# Mutating a helical minibinder against a DNA-binding response regulator

The target, a DNA-binding response regulator or one domain of it: MALRILAVDDEADVLHLLETKLGKAGYEVSTARNGEEGVEKALAERPDIMVVDVMMPKKDGYEVVAEVKGMLGDDAPVIILLTAKGQEQDVIRGLSGGADDYIVKPFSPRELLERIRVALIRRGRISLPRDNAEACGGPDGE

The starting minibinder, 67 residues long: PNLTPEELDREYDVTVDAFFLALLFLKELRYRFPGSRRVRRLVRRAKRRLMREFNRFMREYARKKRQ

This is the structural model for those sequences.
Amino acid sequence: MALRILAVDDEADVLHLLETKLGKAGYEVSTARNGEEGVEKALAERPDIMVVDVMMPKKDGYEVVAEVKGMLGDDAPVIILLTAKGQEQDVIRGLSGGADDYIVKPFSPRELLERIRVALIRRGRISLPRDNAEACGGPDGE
Amino acid sequence: PNLTPEELDREYDVTVDAFFLALLFLKELRYRFPGSRRVRRLVRRAKRRLMREFNRFMREYARKKRQ
Repeated sequence: MALRILAVDDEADVLHLLETKLGKAGYEVSTARNGEEGVEKALAERPDIMVVDVMMPKKDGYEVVAEVKGMLGDDAPVIILLTAKGQEQDVIRGLSGGADDYIVKPFSPRELLERIRVALIRRGRISLPRDNAEACGGPDGE
Repeated sequence: PNLTPEELDREYDVTVDAFFLALLFLKELRYRFPGSRRVRRLVRRAKRRLMREFNRFMREYARKKRQ
């Protein structure tokens, strides 16, 4: 069963390329064009991961994270924020609000995929590759 | 027509990444100058051309994968 990503961004073309890249990587992708739609879909669809752009009109990405975490608590998806350079104070606010990671623009989709994978491992949603498990003493149900 | 399946996938990955980065720069430009009609028009035209080329690339990739 494929893990599900909800991508939230007000730019349709950005969502299109994210959908293309994440879909090829094996994720099932849905999209939202604004923060309110992002919250609605997070609650209705219960994705495994949300990737949320901070810079959106009306409801920004920080508000989305706060609402989703507030409503879902420990059941909230892994949340990755995408932020612009120069918004350091807002990044701190986002992590305090429950985001699992943040990525400063510009970034490559390859970097995004790796950050998603790391965040899923940290949340116990997927396991570390086993090729080094014995060296790590990995306790993850070996 | 001499790309192996692995080389074709590498070309795909690099090219999609390049288009994505270009879109991010265009979005940043528009947000840096939100009141500029000139910048808005330039970004709109550049984005339209960029997406046309991306879609053409994706169709060509799909054809090559079927070979």

The site on the target combines a helical stretch, Asp13 to Lys24, with an acidic cluster (Asp9, Asp10, Glu11 and Asp53) and a segment running from Lys105 to Pro109. Two binder helices face it. All structures and binding effects here come from calculation, with no measurement behind them. Each mutant is made from the best design so far and compared with it.

## Val16Pro/Lys47Glu

Binder Val16, in the first helix, packs against target Lys21. Lys47, in the second, forms a salt bridge with target Glu11 and touches Asp13.

Computed binding goes down sharply, and the mutant has no reliable bound position. Proline probably disrupts the helix, while glutamate would face acidic neighbours. Either could be responsible.

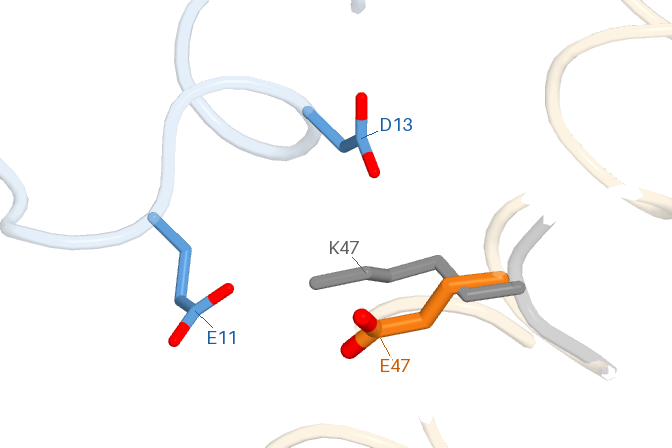
Lys47Glu near target Glu11 and Asp13, with the old side chain gray, the new one orange and target residues blue. In every panel, a dashed line is a polar contact in that particular model; the text follows the consensus of the predictions, so the two can differ.

## Leu24Met/Lys27Tyr

Binder Leu24 rests on target Phe107. Lys27 forms salt bridges with target Asp9, Asp10 and Asp53, touches Glu11 and lies near the like-charged Lys105.

The pair is predicted to diminish binding. Met24 adds contacts with target Val14, Lys105 and Pro106, but Tyr27 manages only a hydrogen bond to Asp53 and packing on Glu11. Leaving the acidic cluster without a positive partner is the likelier cost.

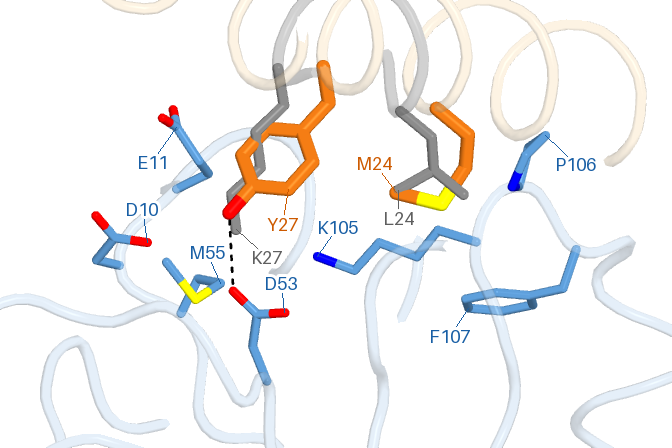
Leu24Met and Lys27Tyr amid target Asp10, Glu11, Asp53, Lys105, Pro106 and Phe107.

## Glu28Met

Binder Glu28, in the first helix, only grazes target Ala84.

Computed binding hardly moves, so the mutation is dropped. Met28 packs on target Lys105, but binder Phe25 loses Pro106, and the two effects may cancel.

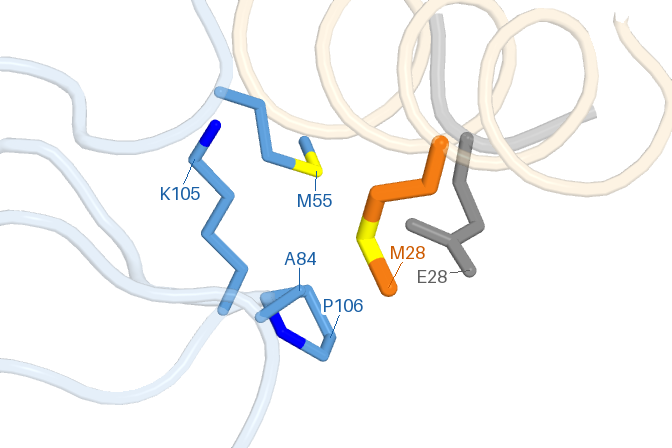
Glu28Met with target Met55, Ala84, Lys105 and Pro106.

## Leu21Met/Phe54His

Binder Leu21 packs on target Phe107, and Phe54, in the second helix, lies against target His16 and Leu17.

Here computed binding goes down. Met21 touches target Ser108 instead of Phe107, and His54 keeps only Leu17. Both positions plausibly give up hydrophobic packing, histidine being smaller and more polar than phenylalanine.

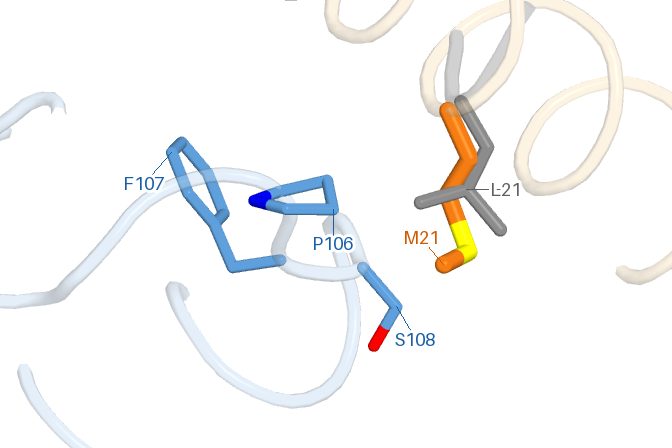
Leu21Met beside target Pro106, Phe107 and Ser108.

## Glu28Asp/Met51Phe

Binder Glu28 makes only glancing contact, whereas Met51, in the second helix, packs on target Asp13 and Leu17.

These mutations are predicted to diminish binding greatly. Asp28 has no lasting partner, Phe51 retains only Asp13, and several contacts shift along the first helix. A rigid ring may fit poorly where flexible methionine lay, and aspartate is also a weaker helix former than glutamate.

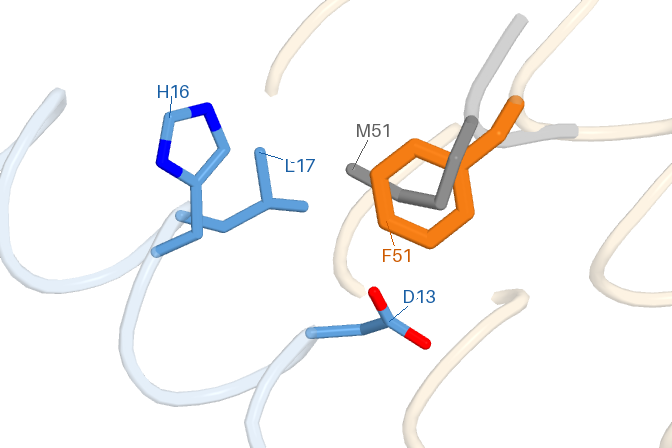
Met51Phe beside target Asp13, His16 and Leu17.

## Leu42Met

Binder Leu42, in the second helix, has no persistent contact with the target.

Predicted binding stays about level. Met42 makes no lasting contact either, as fits a conservative swap away from the interface. The starting design remains the best so far.

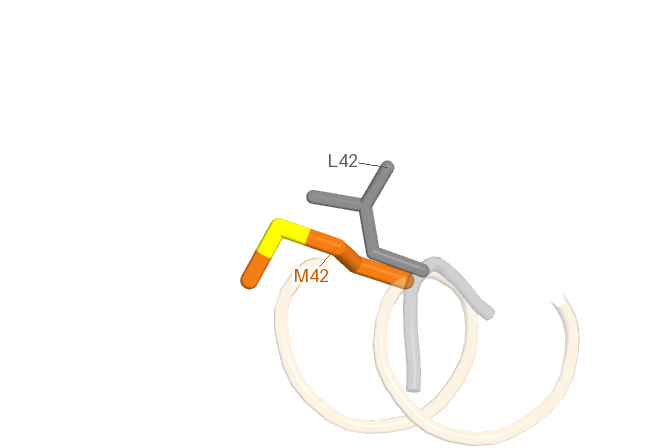
Leu42Met, with no target residue near enough to draw.

## Leu23Ile/Tyr31Gln

Both residues belong to the binder's first helix. Leu23 packs on target Asp13, Val14 and Leu17, while Tyr31 hydrogen-bonds to target Asp10 and packs on Met55.

The combination is predicted to boost binding and becomes the best design so far. Ile23 keeps the same partners, and Gln31 merely brushes Met55. Elsewhere, binder Lys47 gains packing on target Glu11, and binder Leu21 loses Phe107. These contacts do not explain the gain, and neither mutation can be credited alone.

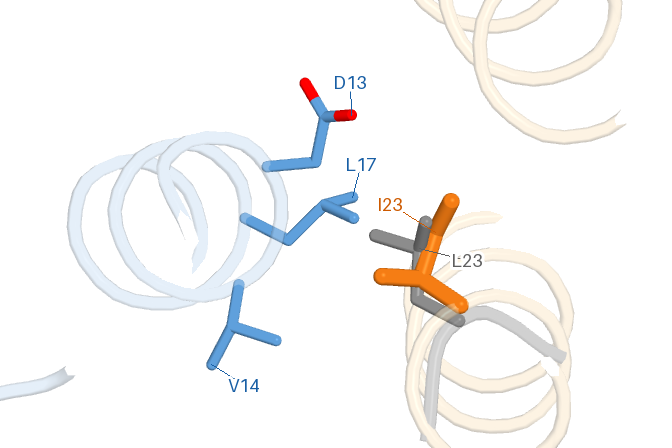
Leu23Ile against target Asp13, Val14 and Leu17.

## Asp17Glu/Met51Leu

Binder Asp17, in the first helix, forms a salt bridge with target Lys21 and packs on Pro109. Met51 now touches target Asp13, His16 and Leu17.

Computed binding falls steeply, leaving no dependable model of the complex. Both swaps look conservative, but glutamate is longer than aspartate and leucine branches where methionine does not. One or both positions may demand a precise shape.

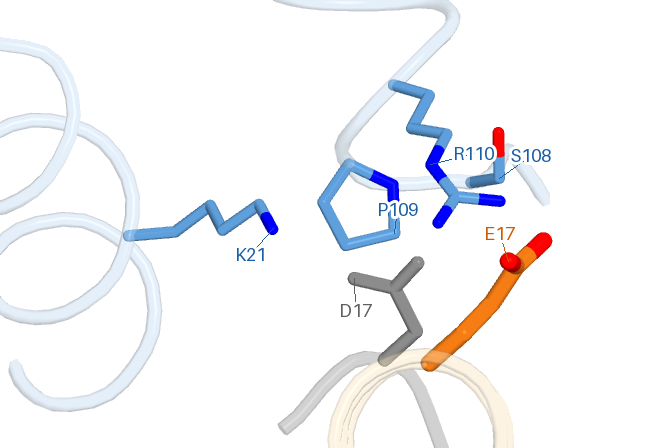
Asp17Glu near target Lys21, Ser108, Pro109 and Arg110.

## Leu24Ile/Asn55Arg

Binder Leu24 packs on target Phe107, and Asn55, in the second helix, hydrogen-bonds to target His16.

This mutant is predicted to diminish binding. Ile24 touches target Val14, Lys105 and Pro106 but leaves Phe107, which binder Leu21 picks up. Arg55 finds no regular partner. The lost hydrogen bond or the rearranged packing could account for the decline.

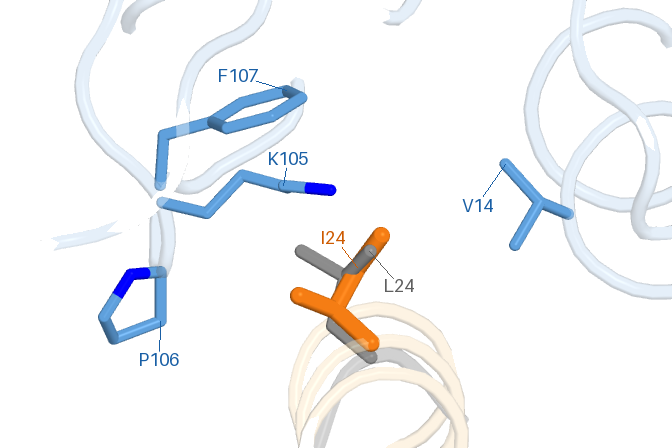
Leu24Ile among target Val14, Lys105, Pro106 and Phe107.

## Glu28Lys

In the best design so far, binder Glu28 lightly touches target Lys105.

Reversing its charge leaves computed binding essentially unchanged, and the mutation is not kept. Lys28 has no stable contact, and binder Phe25 loses target Pro106. Charge at this position seems to matter little.

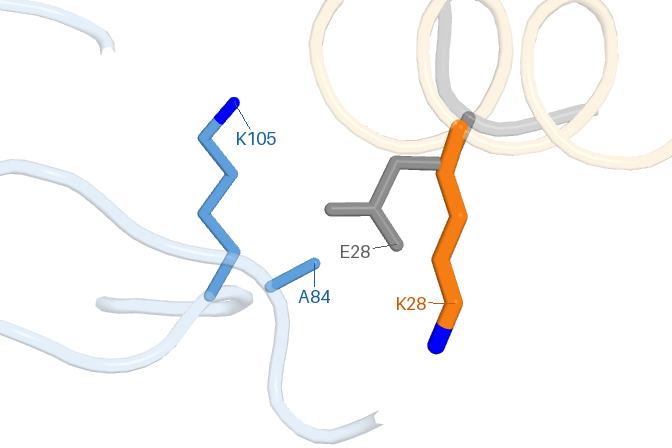
Glu28Lys near target Ala84 and Lys105.

## Glu28Met/Lys47Ser

Binder Glu28 again starts at the fringe of target Lys105, while Lys47 packs on target Glu11 and forms a salt bridge with it.

Computed binding goes up, and both mutations are carried forward. Met28 packs on target Lys105 and Pro106, whereas Ser47 gives up the salt bridge and just grazes Asp13. Glu28Met alone made little difference in the starting design, so the gain may need Ser47 or the mutations adopted since. The salt bridge, at least, appears dispensable.

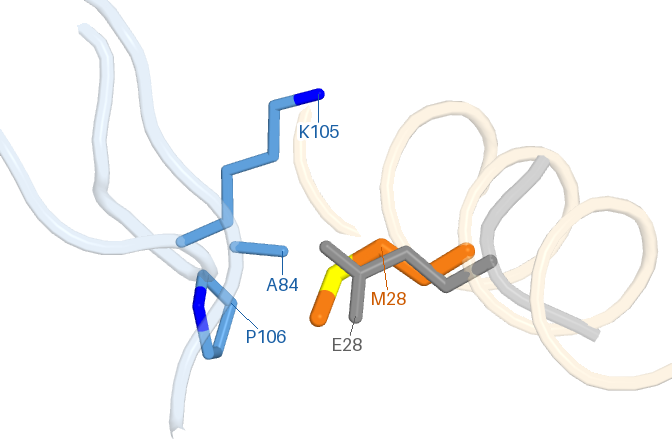
Glu28Met with target Ala84, Lys105 and Pro106.

## Met28Glu/Met58Gln

Binder Met28 covers target Lys105 and Pro106, and Met58, in the second helix, packs on target Thr20.

With both replaced, computed binding goes down. Glu28 loses its hold, Gln58 only skims target His16 and Thr20, and binder Leu24 also leaves Lys105 and Pro106. Polar side chains probably cover these surfaces less well, though each mutation's share is unknown.

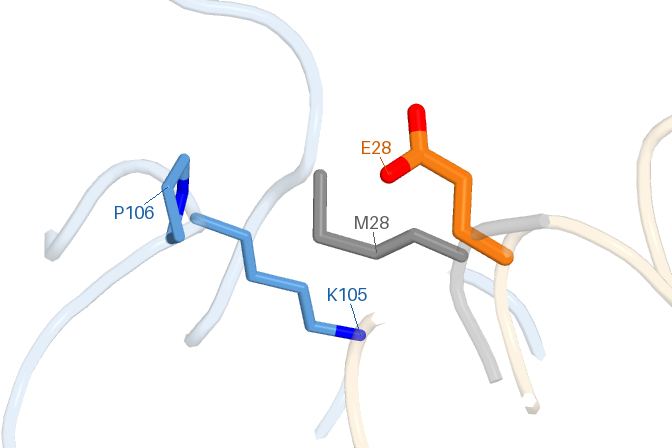
Met28Glu beside target Lys105 and Pro106.

## Phe19Asn/Gln31Val

In the binder's first helix, Phe19 makes slight contact with target Leu17, and Gln31 with target Asp53, Met55 and Lys105.

The prediction is a large drop in binding. Asn19 packs on Leu17, Val31 brushes Met55, and binder Arg30 gains a salt bridge with target Asp10. However, binder Met28 loses target Lys105 and Pro106, and binder Leu24 loses Pro106. Asparagine and valine both favor helices less than the residues they replace, so the helix itself may be unsettled.

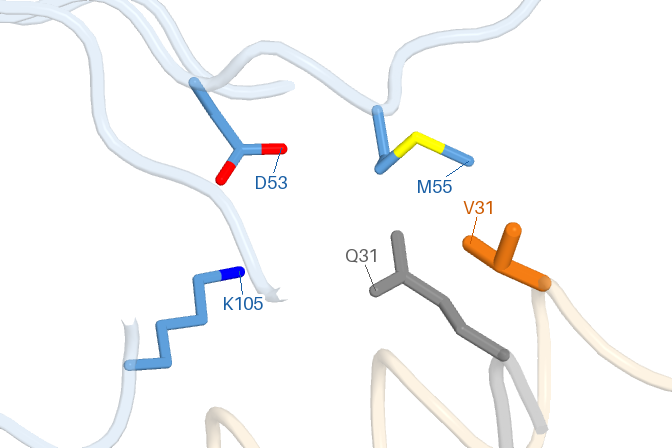
Gln31Val near target Asp53, Met55 and Lys105.

## Tyr12Asp/Asn55Asp

Binder Tyr12, early in the first helix, packs on target Lys24, while Asn55 now only grazes target His16.

The two aspartates are predicted to diminish binding. Asp12 forms a salt bridge with Lys24, and Asp55 hydrogen-bonds to His16. Yet binder Asp9 loses its own bridge to that lysine, and packing on target Lys105 and Pro106 thins. Exchanging one salt bridge for another probably cannot repay the loss of an aromatic ring.

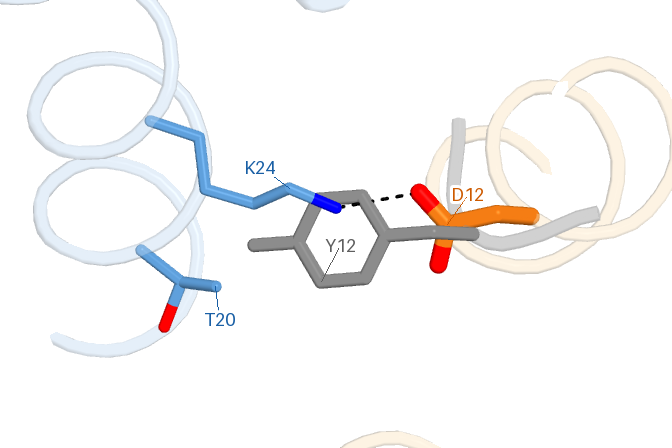
Tyr12Asp beside target Thr20 and Lys24.

## Tyr12Trp

Binder Tyr12 has target Lys24 as its packing partner.

Tryptophan is predicted to boost binding, making this mutant the best design so far. Trp12 spans target Thr20, Lys21 and Lys24. As the only mutation, it earns the credit, probably because its larger ring covers more of the threonine and the lysines' hydrocarbon stems.

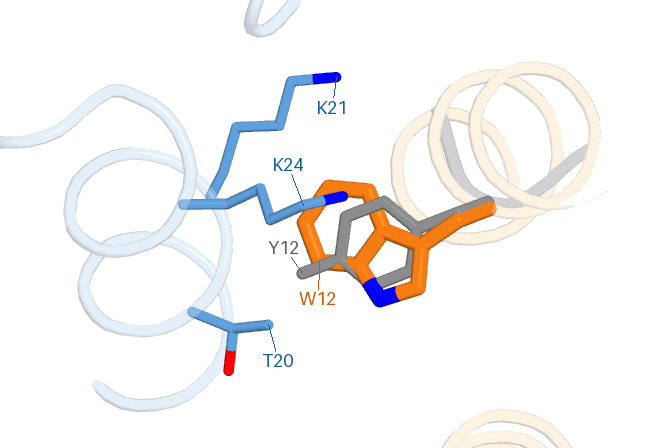
Tyr12Trp against target Thr20, Lys21 and Lys24.

## Trp12Arg/Met28Asp

Binder Trp12 lies across target Thr20, Lys21 and Lys24, and Met28 packs on target Lys105 and Pro106.

Computed binding goes down by a wide margin. Arg12 puts a positive charge near target Lys24, which loses its bridge to binder Asp9. Asp28 makes no sustained contact, and binder Leu24 slips off Lys105 and Pro106. Lost packing at both ends of the interface, plus repulsion, is the likely cause.

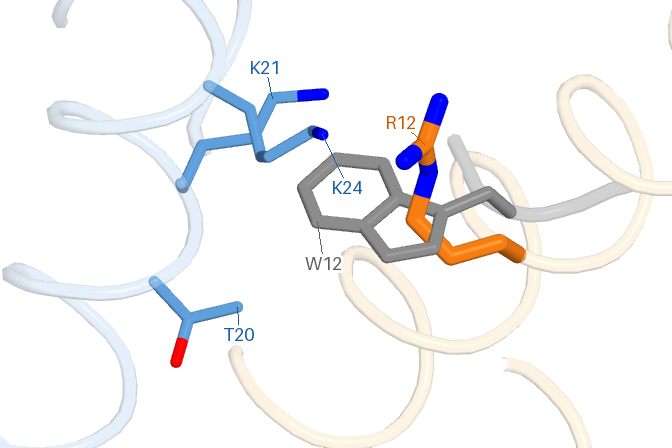
Trp12Arg beside target Thr20, Lys21 and Lys24.

## Asp17Leu/Met51Asp

Binder Asp17 pairs with target Lys21 and touches Pro109, while Met51 packs on target Asp13, His16 and Leu17.

The mutations are predicted to diminish binding severely, and no trustworthy bound arrangement emerges. Leucine cannot form the salt bridge, and aspartate would bring negative charge beside target Asp13 and the hydrophobic Leu17. Their effects cannot be separated.

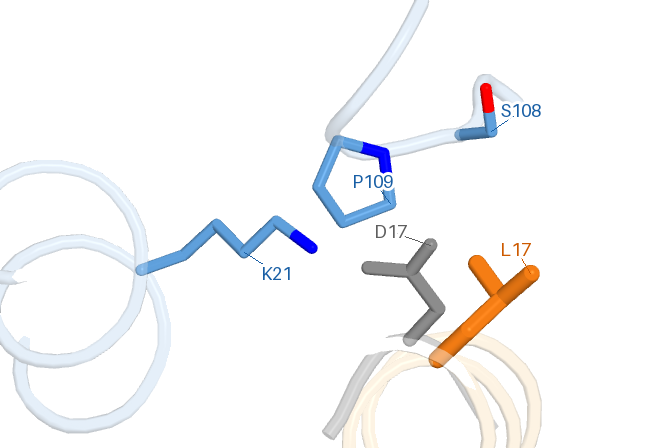
Asp17Leu, with the mutant laid onto the earlier design's pose, near target Lys21, Ser108 and Pro109.

## What this target wants from a binder

The best design overall carries Tyr12Trp/Leu23Ile/Glu28Met/Tyr31Gln/Lys47Ser. It has a confidently modelled interface and is predicted to bind far better than the start.

Its sequence: PNLTPEELDREWDVTVDAFFLAILFLKMLRQRFPGSRRVRRLVRRASRRLMREFNRFMREYARKKRQ

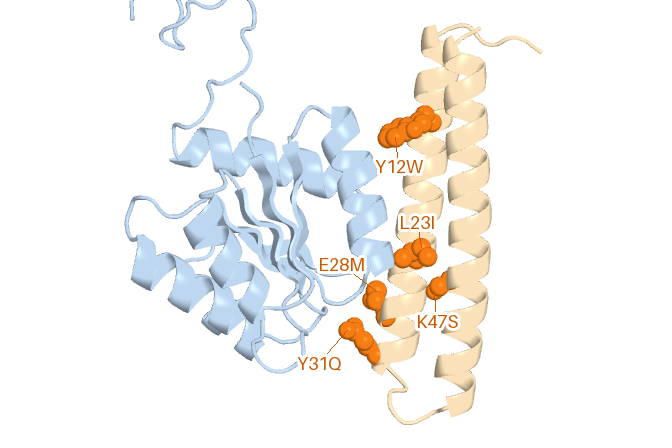
The final complex, with the target pale blue, the binder pale orange and the side chains that differ from the start as orange spheres.

The predictions favor a hydrophobic centre. Binder Phe20, never mutated, packs on target Leu17, Leu18, Phe107 and Pro109. Beside it, Ile23 covers target Val14 and Leu17, while Leu24 and Met28 share the stretch from Lys105 to Phe107. From the second helix, Met51, Phe54 and Met58 line target Asp13, His16, Leu17 and Thr20. The clearest single gain is a large aromatic at binder position 12, laid over target Thr20, Lys21 and Lys24.

Around this packing, the predictions favor complementary charges: binder Lys27 in the acidic cluster, Arg30 by target Glu11, Asp13 and Asp17 against target Lys21, and Asp9 against target Lys24. Binder positions 31 and 47 accept glutamine and serine, which make little contact.

They disfavor charged residues at binder position 12, proline within the first helix, polar replacements for Phe19, Phe54 or Met58, and the removal of Lys27. Every mutant that alters Asp17 or Met51 suffers a large predicted loss, even with conservative swaps. These warnings all come from paired mutations, so they mark positions to treat cautiously without assigning blame to any one change.